Substitutions in a minibinder against a Pseudomonas DUF3597 protein

The target is a DUF3597 domain-containing protein from Pseudomonas: MSILSTILEKLGIGSASATPQAAPEPSAVPPTGSTASSTGTPAGAPAAPSADQVTAKLESLSQAHPELKPQNSIVDLLKALGLDSSFEHRKELAKEVGIDPYEGSAEQNLELHKAVLQKASQ

The starting binder is a helical miniprotein of 82 residues: SLRIRRAFEYYAEQLRQQFGSEMYNELSAVYPAHPHDVRAMLGGIRRVVRKYQKKSTPPERKHMDAIFLAMRRRLLLVAANN

This is the structural model for those sequences.
Amino acid sequence: MSILSTILEKLGIGSASATPQAAPEPSAVPPTGSTASSTGTPAGAPAAPSADQVTAKLESLSQAHPELKPQNSIVDLLKALGLDSSFEHRKELAKEVGIDPYEGSAEQNLELHKAVLQKASQ
Amino acid sequence: SLRIRRAFEYYAEQLRQQFGSEMYNELSAVYPAHPHDVRAMLGGIRRVVRKYQKKSTPPERKHMDAIFLAMRRRLLLVAANN
């Protein structure tokens, strides 16, 4: 598997992580009759995952790792996901998103982080 | 001062991009140790930068040097204006 695909899967993009919670009881959900459009998106929409879902996952990761900033740093994102954040690993990831040659500069890391999150929003 | 803190944080964030929050957190400890002595602060910052450069590839070391030089220039300029 590619490094990019692994990251997207851990962000909850590659497979709908909202696995239907082996839903034994449909009635436990509040009947949505009175609640305004709490579901703007029907489950199972084939649409690309939303940027809002990515943002929410990043906030969750940031809360789980208060000394990291996965929302702003590709190094911290990889660490928060439990993945290798080394230069060599980032170089392979950069190649997958079209950043080549990769030198590990702050600008390239920002570009890499942005590219990963853009892929996650598609 | 507020201006020095803002300049420090701007460049510390760029260094976070290179080595993540591990480096940023080490840099963040330097600022409160020297709140009124920008030259001592720069000495502490340089020590952290050199520590991480030992773990870096040659291109990364070059980029870290560029960030440190910009940081030094900005912090000295802000300190001289106040």
């Amino acid at each position: 598997m590619s490094i990019l695909s692994t990251i997207l899967e851990k962000l909850g993009i590659g497979s709908a992580s909202a696995t239907p919670q082996a839903a034994p009881e449909p009635s436990a959900v509040p009947p949505t009759g009175s609640t305004a459009s709490s579901t703007g998106t029907p489950a199972g929409a084939p649409a690309a995952p939303s940027a809002d879902q990515v943002t929410a996952k990043l906030e969750s990761l940031s809360q789980a790792h208060p000394e990291l900033k996965p929302q702003n740093s590709i190094v911290d994102l990889l660490k928060a996901l439990g993945l290798d954040s080394s230069f060599e690993h980032r170089k392979e990831l950069a190649k997958e998103v079209g950043i080549d040659p990769y030198e590990g500069s702050a600008e390239q890391n920002l570009e890499l982080h942005k590219a990963v999150l853009q892929k996650a929003s598609q | 001062s507020l201006r020095i803190r803002r300049a420090f944080e701007y460049y510390a964030e760029q260094l976070r991009q290179q080595f993540g929050s591990e480096m940023y957190n080490e840099l963040s400890a330097v600022y409160p140790a020297h709140p009124h002595d920008v030259r001592a602060m720069l000495g502490g910052i340089r020590r952290v930068v050199r520590k991480y450069q030992k773990k870096s590839t040659p291109p990364e070391r070059k980029h870290m040097d560029a960030i440190f030089l910009a940081m030094r220039r900005r912090l000295l300029l802000v300190a001289a204006n106040n």

The site on the target includes a loop carrying E67, L68, K69, N72 and S73, followed by the helical residues V75, D76 and K79. It also takes in helical F87 and R90, a loop from E103 to S105, and helical A106, N109 and L110. All structures and binding outcomes here are computed rather than measured. Each step alters the current lead, the best design so far, which at first is the starting binder.

The binder's A66, in helix 4, has no steady contact with the target. Would A66K change binding? No, predicted binding is essentially the same. The lysine finds no lasting partner either, which probably explains the indifference, and it is not kept.

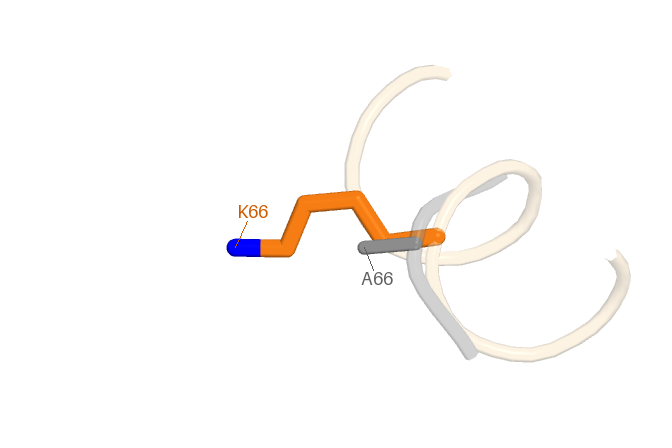
A66K is shown with the old side chain gray and the new one orange; target residues, blue in these close-ups, are too distant to appear here. In every panel, a dashed line is a polar contact in that particular model; the description keeps to bonds found in a majority of the models.

The binder's E22, in helix 2, forms a salt bridge with target K79. Would E22R disrupt binding? Yes, predicted binding is far weaker, and the binder can no longer be placed reliably on the target. A likely reason is that arginine brings a positive charge toward the positive lysine, turning attraction into repulsion. E22 stays.

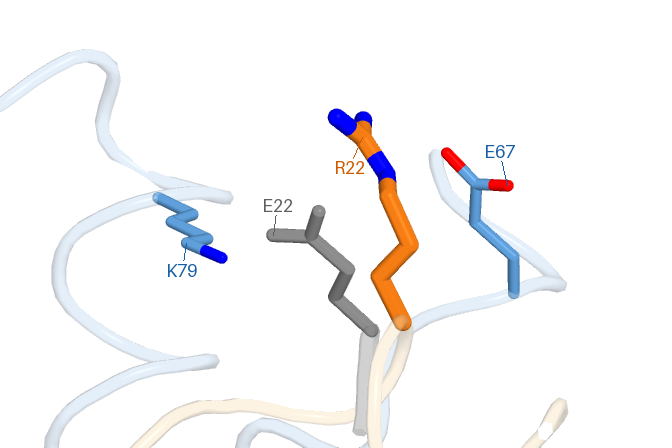
E22R is shown with target E67 and K79.

The binder's E13, in helix 1, grazes target K69. Its S21, in helix 2, rests against target L68 and hydrogen bonds to D76 and the backbone of E67. Is a variant with E13D and S21M better, worse or the same? It is predicted to be far worse, with no dependable binding arrangement, and is dropped. Methionine is bulkier than serine and lacks its hydroxyl, so it may not suit this polar spot, though the two substitutions cannot be judged separately.

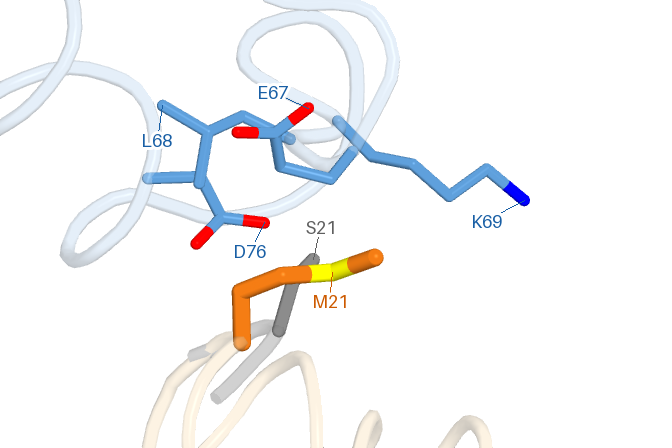
S21M is shown with target E67, L68, K69 and D76, with the variant laid onto the earlier design's pose.

The binder's Q17, in helix 1, lies against target A106 and L110, hydrogen bonds to the backbone of N72, and bonds through its own backbone to N109. The binder's N25, in helix 2, just reaches target E67. How do Q17T and N25Y together affect recognition? Predicted recognition suffers greatly, and no convincing complex emerges. Threonine may be too short to cover the nonpolar patch, or tyrosine too large beside the target loop. Neither is kept.

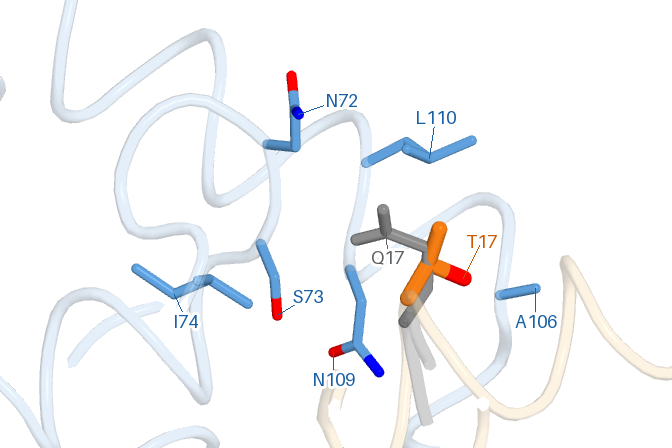
Q17T is shown with target N72, S73, I74, A106, N109 and L110.

The binder's F68, in helix 4, makes no lasting target contact. Would F68Y hurt how the binder sticks? Yes, it is predicted to hurt, so F68 remains. The tyrosine does not engage the target either, but contacts shift elsewhere. Binder Q18 and S21 lose hydrogen bonds to the target backbone while N25 and E60 gain them, and binder E22 comes near the like-charged target E67. The added hydroxyl may disturb the binder's own packing, although the contacts reveal no direct cause.

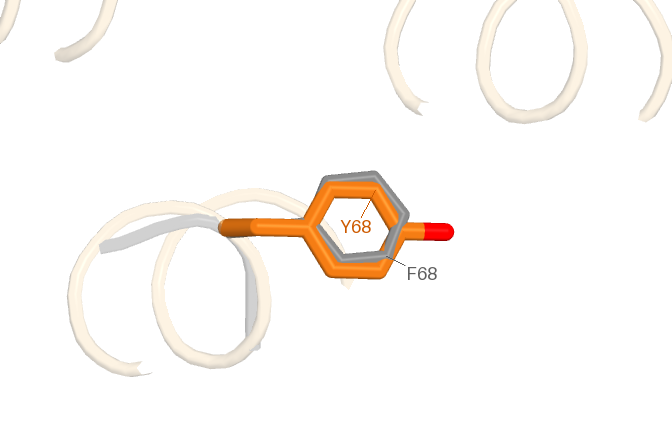
F68Y is shown with the old binder laid onto the new pose and no target residue near enough to draw.

The binder's E60, in helix 4, sits against target F87 and G104 and forms a salt bridge with R90. Would E60D make the binder hold on any differently? Yes, more weakly in the prediction. Aspartate only brushes target S86 and F87, the bridge is gone, and binder R16 loses touch with target K69. Since the charge is unchanged, the missing methylene group suggests that reach matters. The glutamate stays.

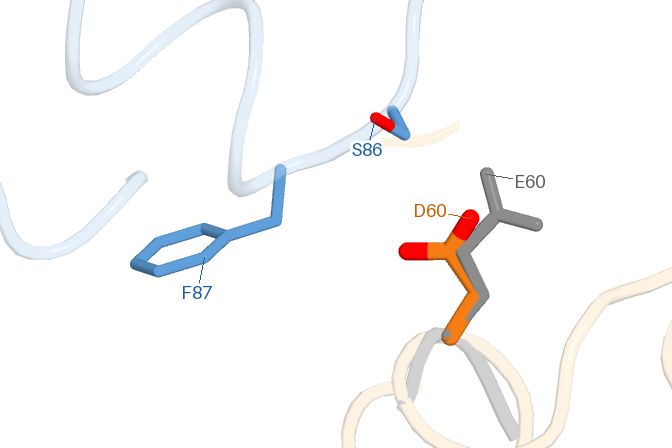
E60D is shown with target S86 and F87, with the old binder laid onto the new pose.

The binder's F19, in helix 1, makes only glancing contact with target V75 and K79. Would F19A disrupt binding? No, it greatly enhances predicted binding, and this variant becomes the current lead. Alanine touches the same residues just as lightly. Elsewhere, binder N25 gains hydrogen bonds to target E67, binder P59 moves from target E103 to F87, and binder S21 and H63 each lose a hydrogen bond. Removing the ring may let the helices settle more comfortably, but these mixed changes do not clearly explain so large a gain.

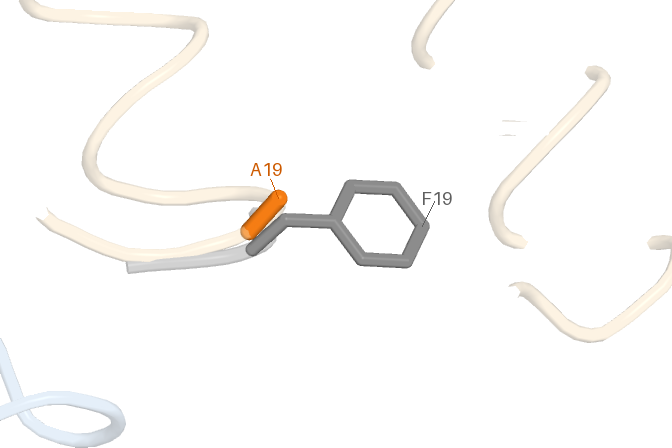
F19A is shown with no target residue close enough to draw.

In the current lead, E60 still meets target F87 and pairs with R90. Is E60S better, worse or the same? It is far worse in the prediction and is set aside. Serine makes no steady contact, and binder Q18 loses its hold on target S105 and A106. A short, neutral side chain apparently can neither span the gap nor replace the charge pair.

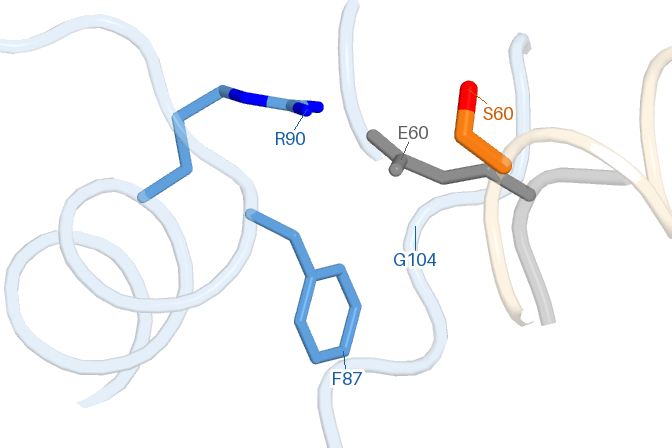
E60S is shown with target F87, R90 and G104.

The binder's S21 now touches target L68 and hydrogen bonds to D76, while its E60 engages target F87 and R90. What do S21M and E60N together do to recognition? It is predicted to suffer severely, with the binder's placement left uncertain, and the current lead stands. Losing either the hydroxyl or the negative charge could be responsible. S21M again comes with a partner, so its own cost is unknown.

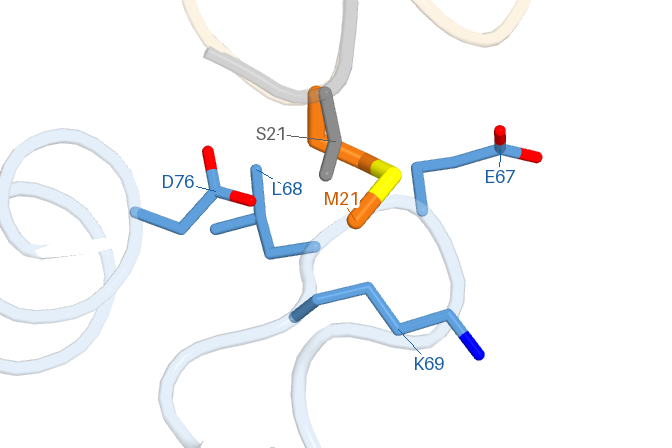
S21M is shown beside target E67, L68, K69 and D76, with the variant superimposed on the earlier design's pose.

The binder's R16, in helix 1, leans on target K69, and its E22 now only skims target K79. Would R16L with E22R hurt binding? Yes, the pair is predicted to hurt badly and is discarded. The leucine contacts target K69 and S73, but the new arginine has no steady partner. Binder Q18 also leaves target A106, and binder N25 loses a hydrogen bond to target E67. The earlier E22R result makes that arginine a suspect, while the leucine's share is unresolved.

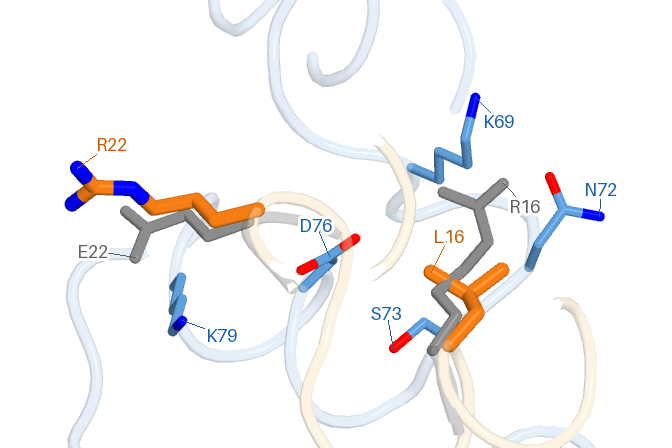
R16L and E22R are shown with target K69, N72, S73, D76 and K79.

The binder's E22 keeps its faint contact with target K79 in the current lead. Would E22A alter binding? No, predicted binding is about the same, and the substitution is not adopted. Alanine has no lasting target contact, so the glutamate seems dispensable in this design. This suggests that arginine's trouble comes from the charge or bulk it adds.

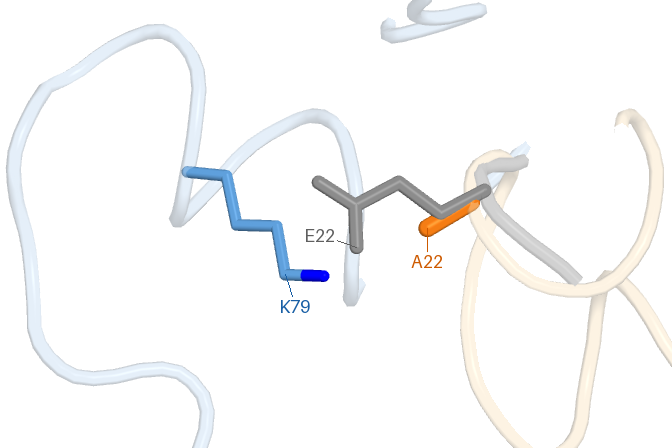
E22A is shown with target K79.

The binder's N25 hydrogen bonds to both the side chain and backbone of target E67, and its E60 holds target F87 and R90. Would N25M with E60G disrupt binding? Yes, predicted binding is badly disrupted, leaving no trustworthy model of the complex, and neither is kept. Glycine removes the acidic side chain and may loosen helix 4, which fits the other losses at position 60. Methionine may add to the damage by giving up asparagine's hydrogen bonds.

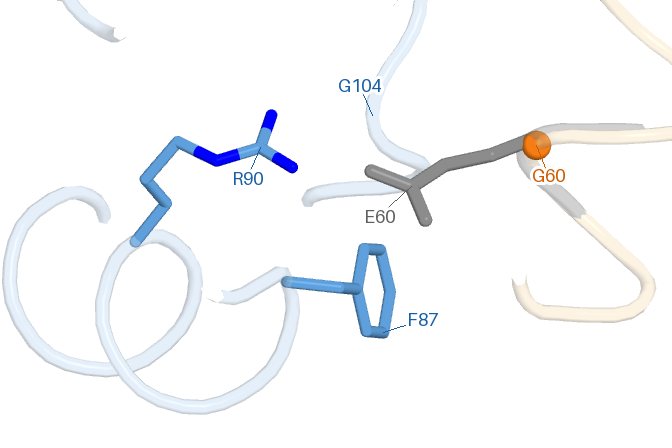
E60G is shown with target F87, R90 and G104.

The binder's L15, in helix 1, has no consistent contact with the target. Is L15F better, worse or the same? It is predicted to be better, and joins F19A in the current lead. The phenylalanine also stays off the target, but binder R16 gains contact with target S73, and binder P59 and H63 regain their original contacts with target E103. Binder N25 loses a hydrogen bond to target E67, and H63 gives up one to the target backbone. The benefit is presumably indirect, perhaps through packing within the binder.

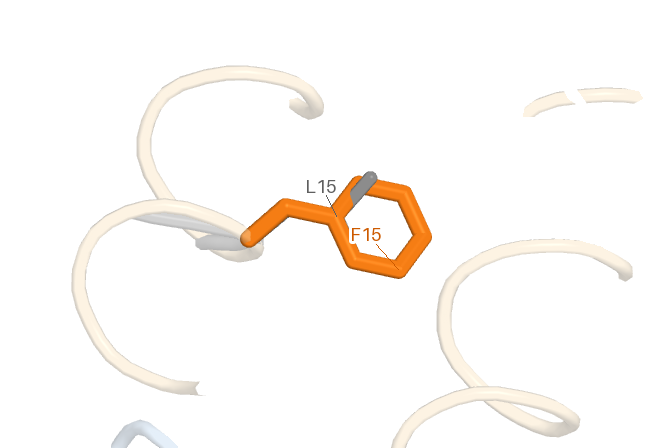
L15F is shown with no target residue within drawing distance.

The binder's A19 lightly touches target V75 and K79. Its H63, in helix 4, hydrogen bonds to target E103 and lies against both that residue and S105. How do A19F and H63F affect recognition? Predicted recognition falls sharply, with no reliable bound arrangement, so both are rejected. A19F reverses an earlier gain, and H63F sets a ring that cannot replace histidine's hydrogen bond beside an acidic residue. Either or both could explain the loss.

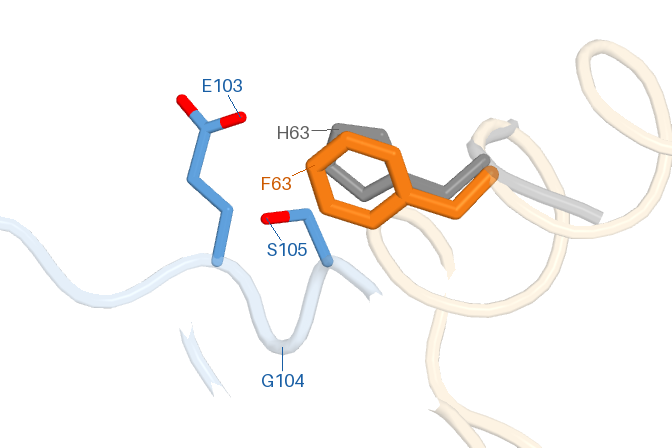
H63F is shown with target E103, G104 and S105, with the variant laid onto the earlier design's pose.

The binder's E60 continues to rest on target F87 and bridge to R90. Would E60N alone hurt how the binder sticks? Yes, it is predicted to hurt a great deal, and E60 is retained. Asparagine scarcely reaches target R90 and G104. Binder T57 also loses target F87, and binder Q18 no longer lies against target S105 and A106. A shorter, neutral amide appears to be a poor stand-in for a long, charged side chain.

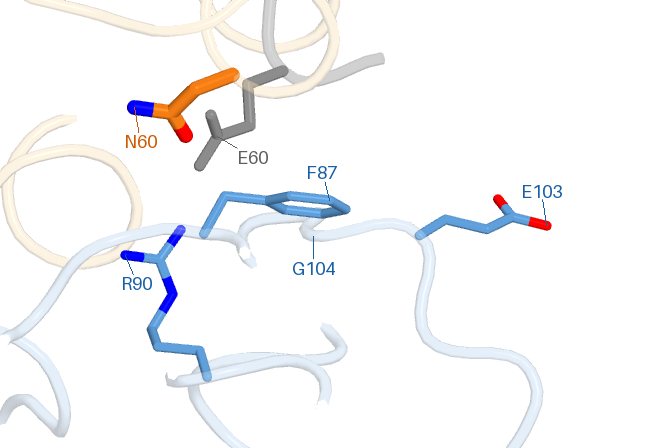
E60N is shown with target F87, R90, E103 and G104.

The binder's Q17 still covers target A106 and L110 and hydrogen bonds to N72 and N109. Its helix 1 neighbor Q18 touches target S105 and A106 and hydrogen bonds to the backbones of G104 and A106. Would Q17I with Q18M change binding? Yes, predicted binding is stronger, and both enter the current lead. Isoleucine keeps the contacts with target A106 and L110, methionine lies on A106, and both bond through their backbones to N109. The glutamines' hydrogen bonds to the target backbone disappear, while binder R16 gains a backbone bond to target S73 and binder N25 loses its bond to target E67. Nonpolar side chains plausibly suit this alanine and leucine patch, but neither substitution can be credited alone.

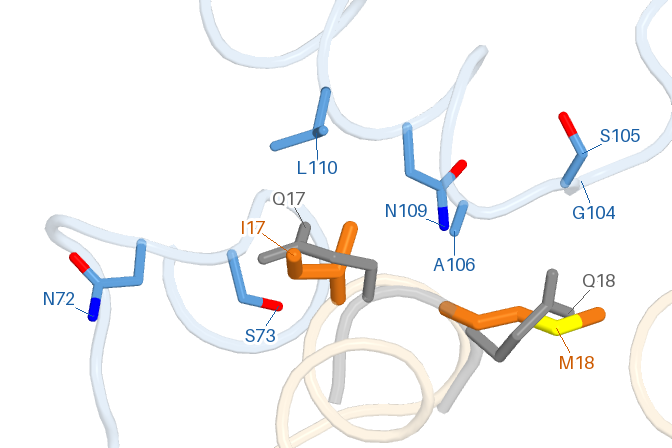
Q17I and Q18M are shown with target N72, S73, G104, S105, A106, N109 and L110.

The best design overall carries L15F, Q17I, Q18M and F19A. It is predicted to bind far better than the starting binder, and its interface is modelled with confidence.

Its sequence is: SLRIRRAFEYYAEQFRIMAGSEMYNELSAVYPAHPHDVRAMLGGIRRVVRKYQKKSTPPERKHMDAIFLAMRRRLLLVAANN

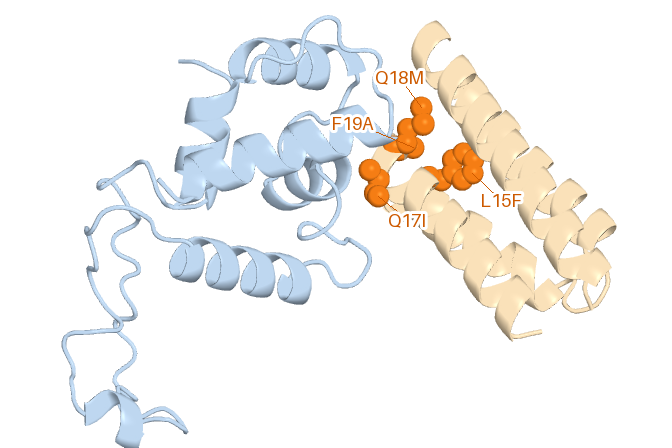
The whole final complex is shown with the target pale blue, the binder pale orange and the side chains that differ from the start as orange spheres.

The predictions most clearly favor glutamate at binder position 60, where it has the length to lie along target F87 and the charge to pair with R90. Aspartate fares worse there, and serine and asparagine far worse. In helix 1, they favor the nonpolar pair I17 and M18 over the target's A106 and L110 patch, with backbone hydrogen bonds to N109. They also favor a small alanine at binder position 19 and phenylalanine at 15, both apparently acting indirectly.

The favored interface keeps a small, polar S21 against target E67, L68 and D76, and a hydrogen-bonding H63 beside target E103, although the case against large nonpolar replacements at these positions rests on paired substitutions. Binder R16 meets target K69 and S73, while binder T57 and P59 touch target F87 and E103, respectively. Binder position 22 tolerates alanine, and position 66 tolerates lysine. The predictions argue against shortening or neutralizing the binder's E60, placing arginine at position 22 near target K79, keeping a bulky ring at position 19, or adding a hydroxyl to the binder's F68.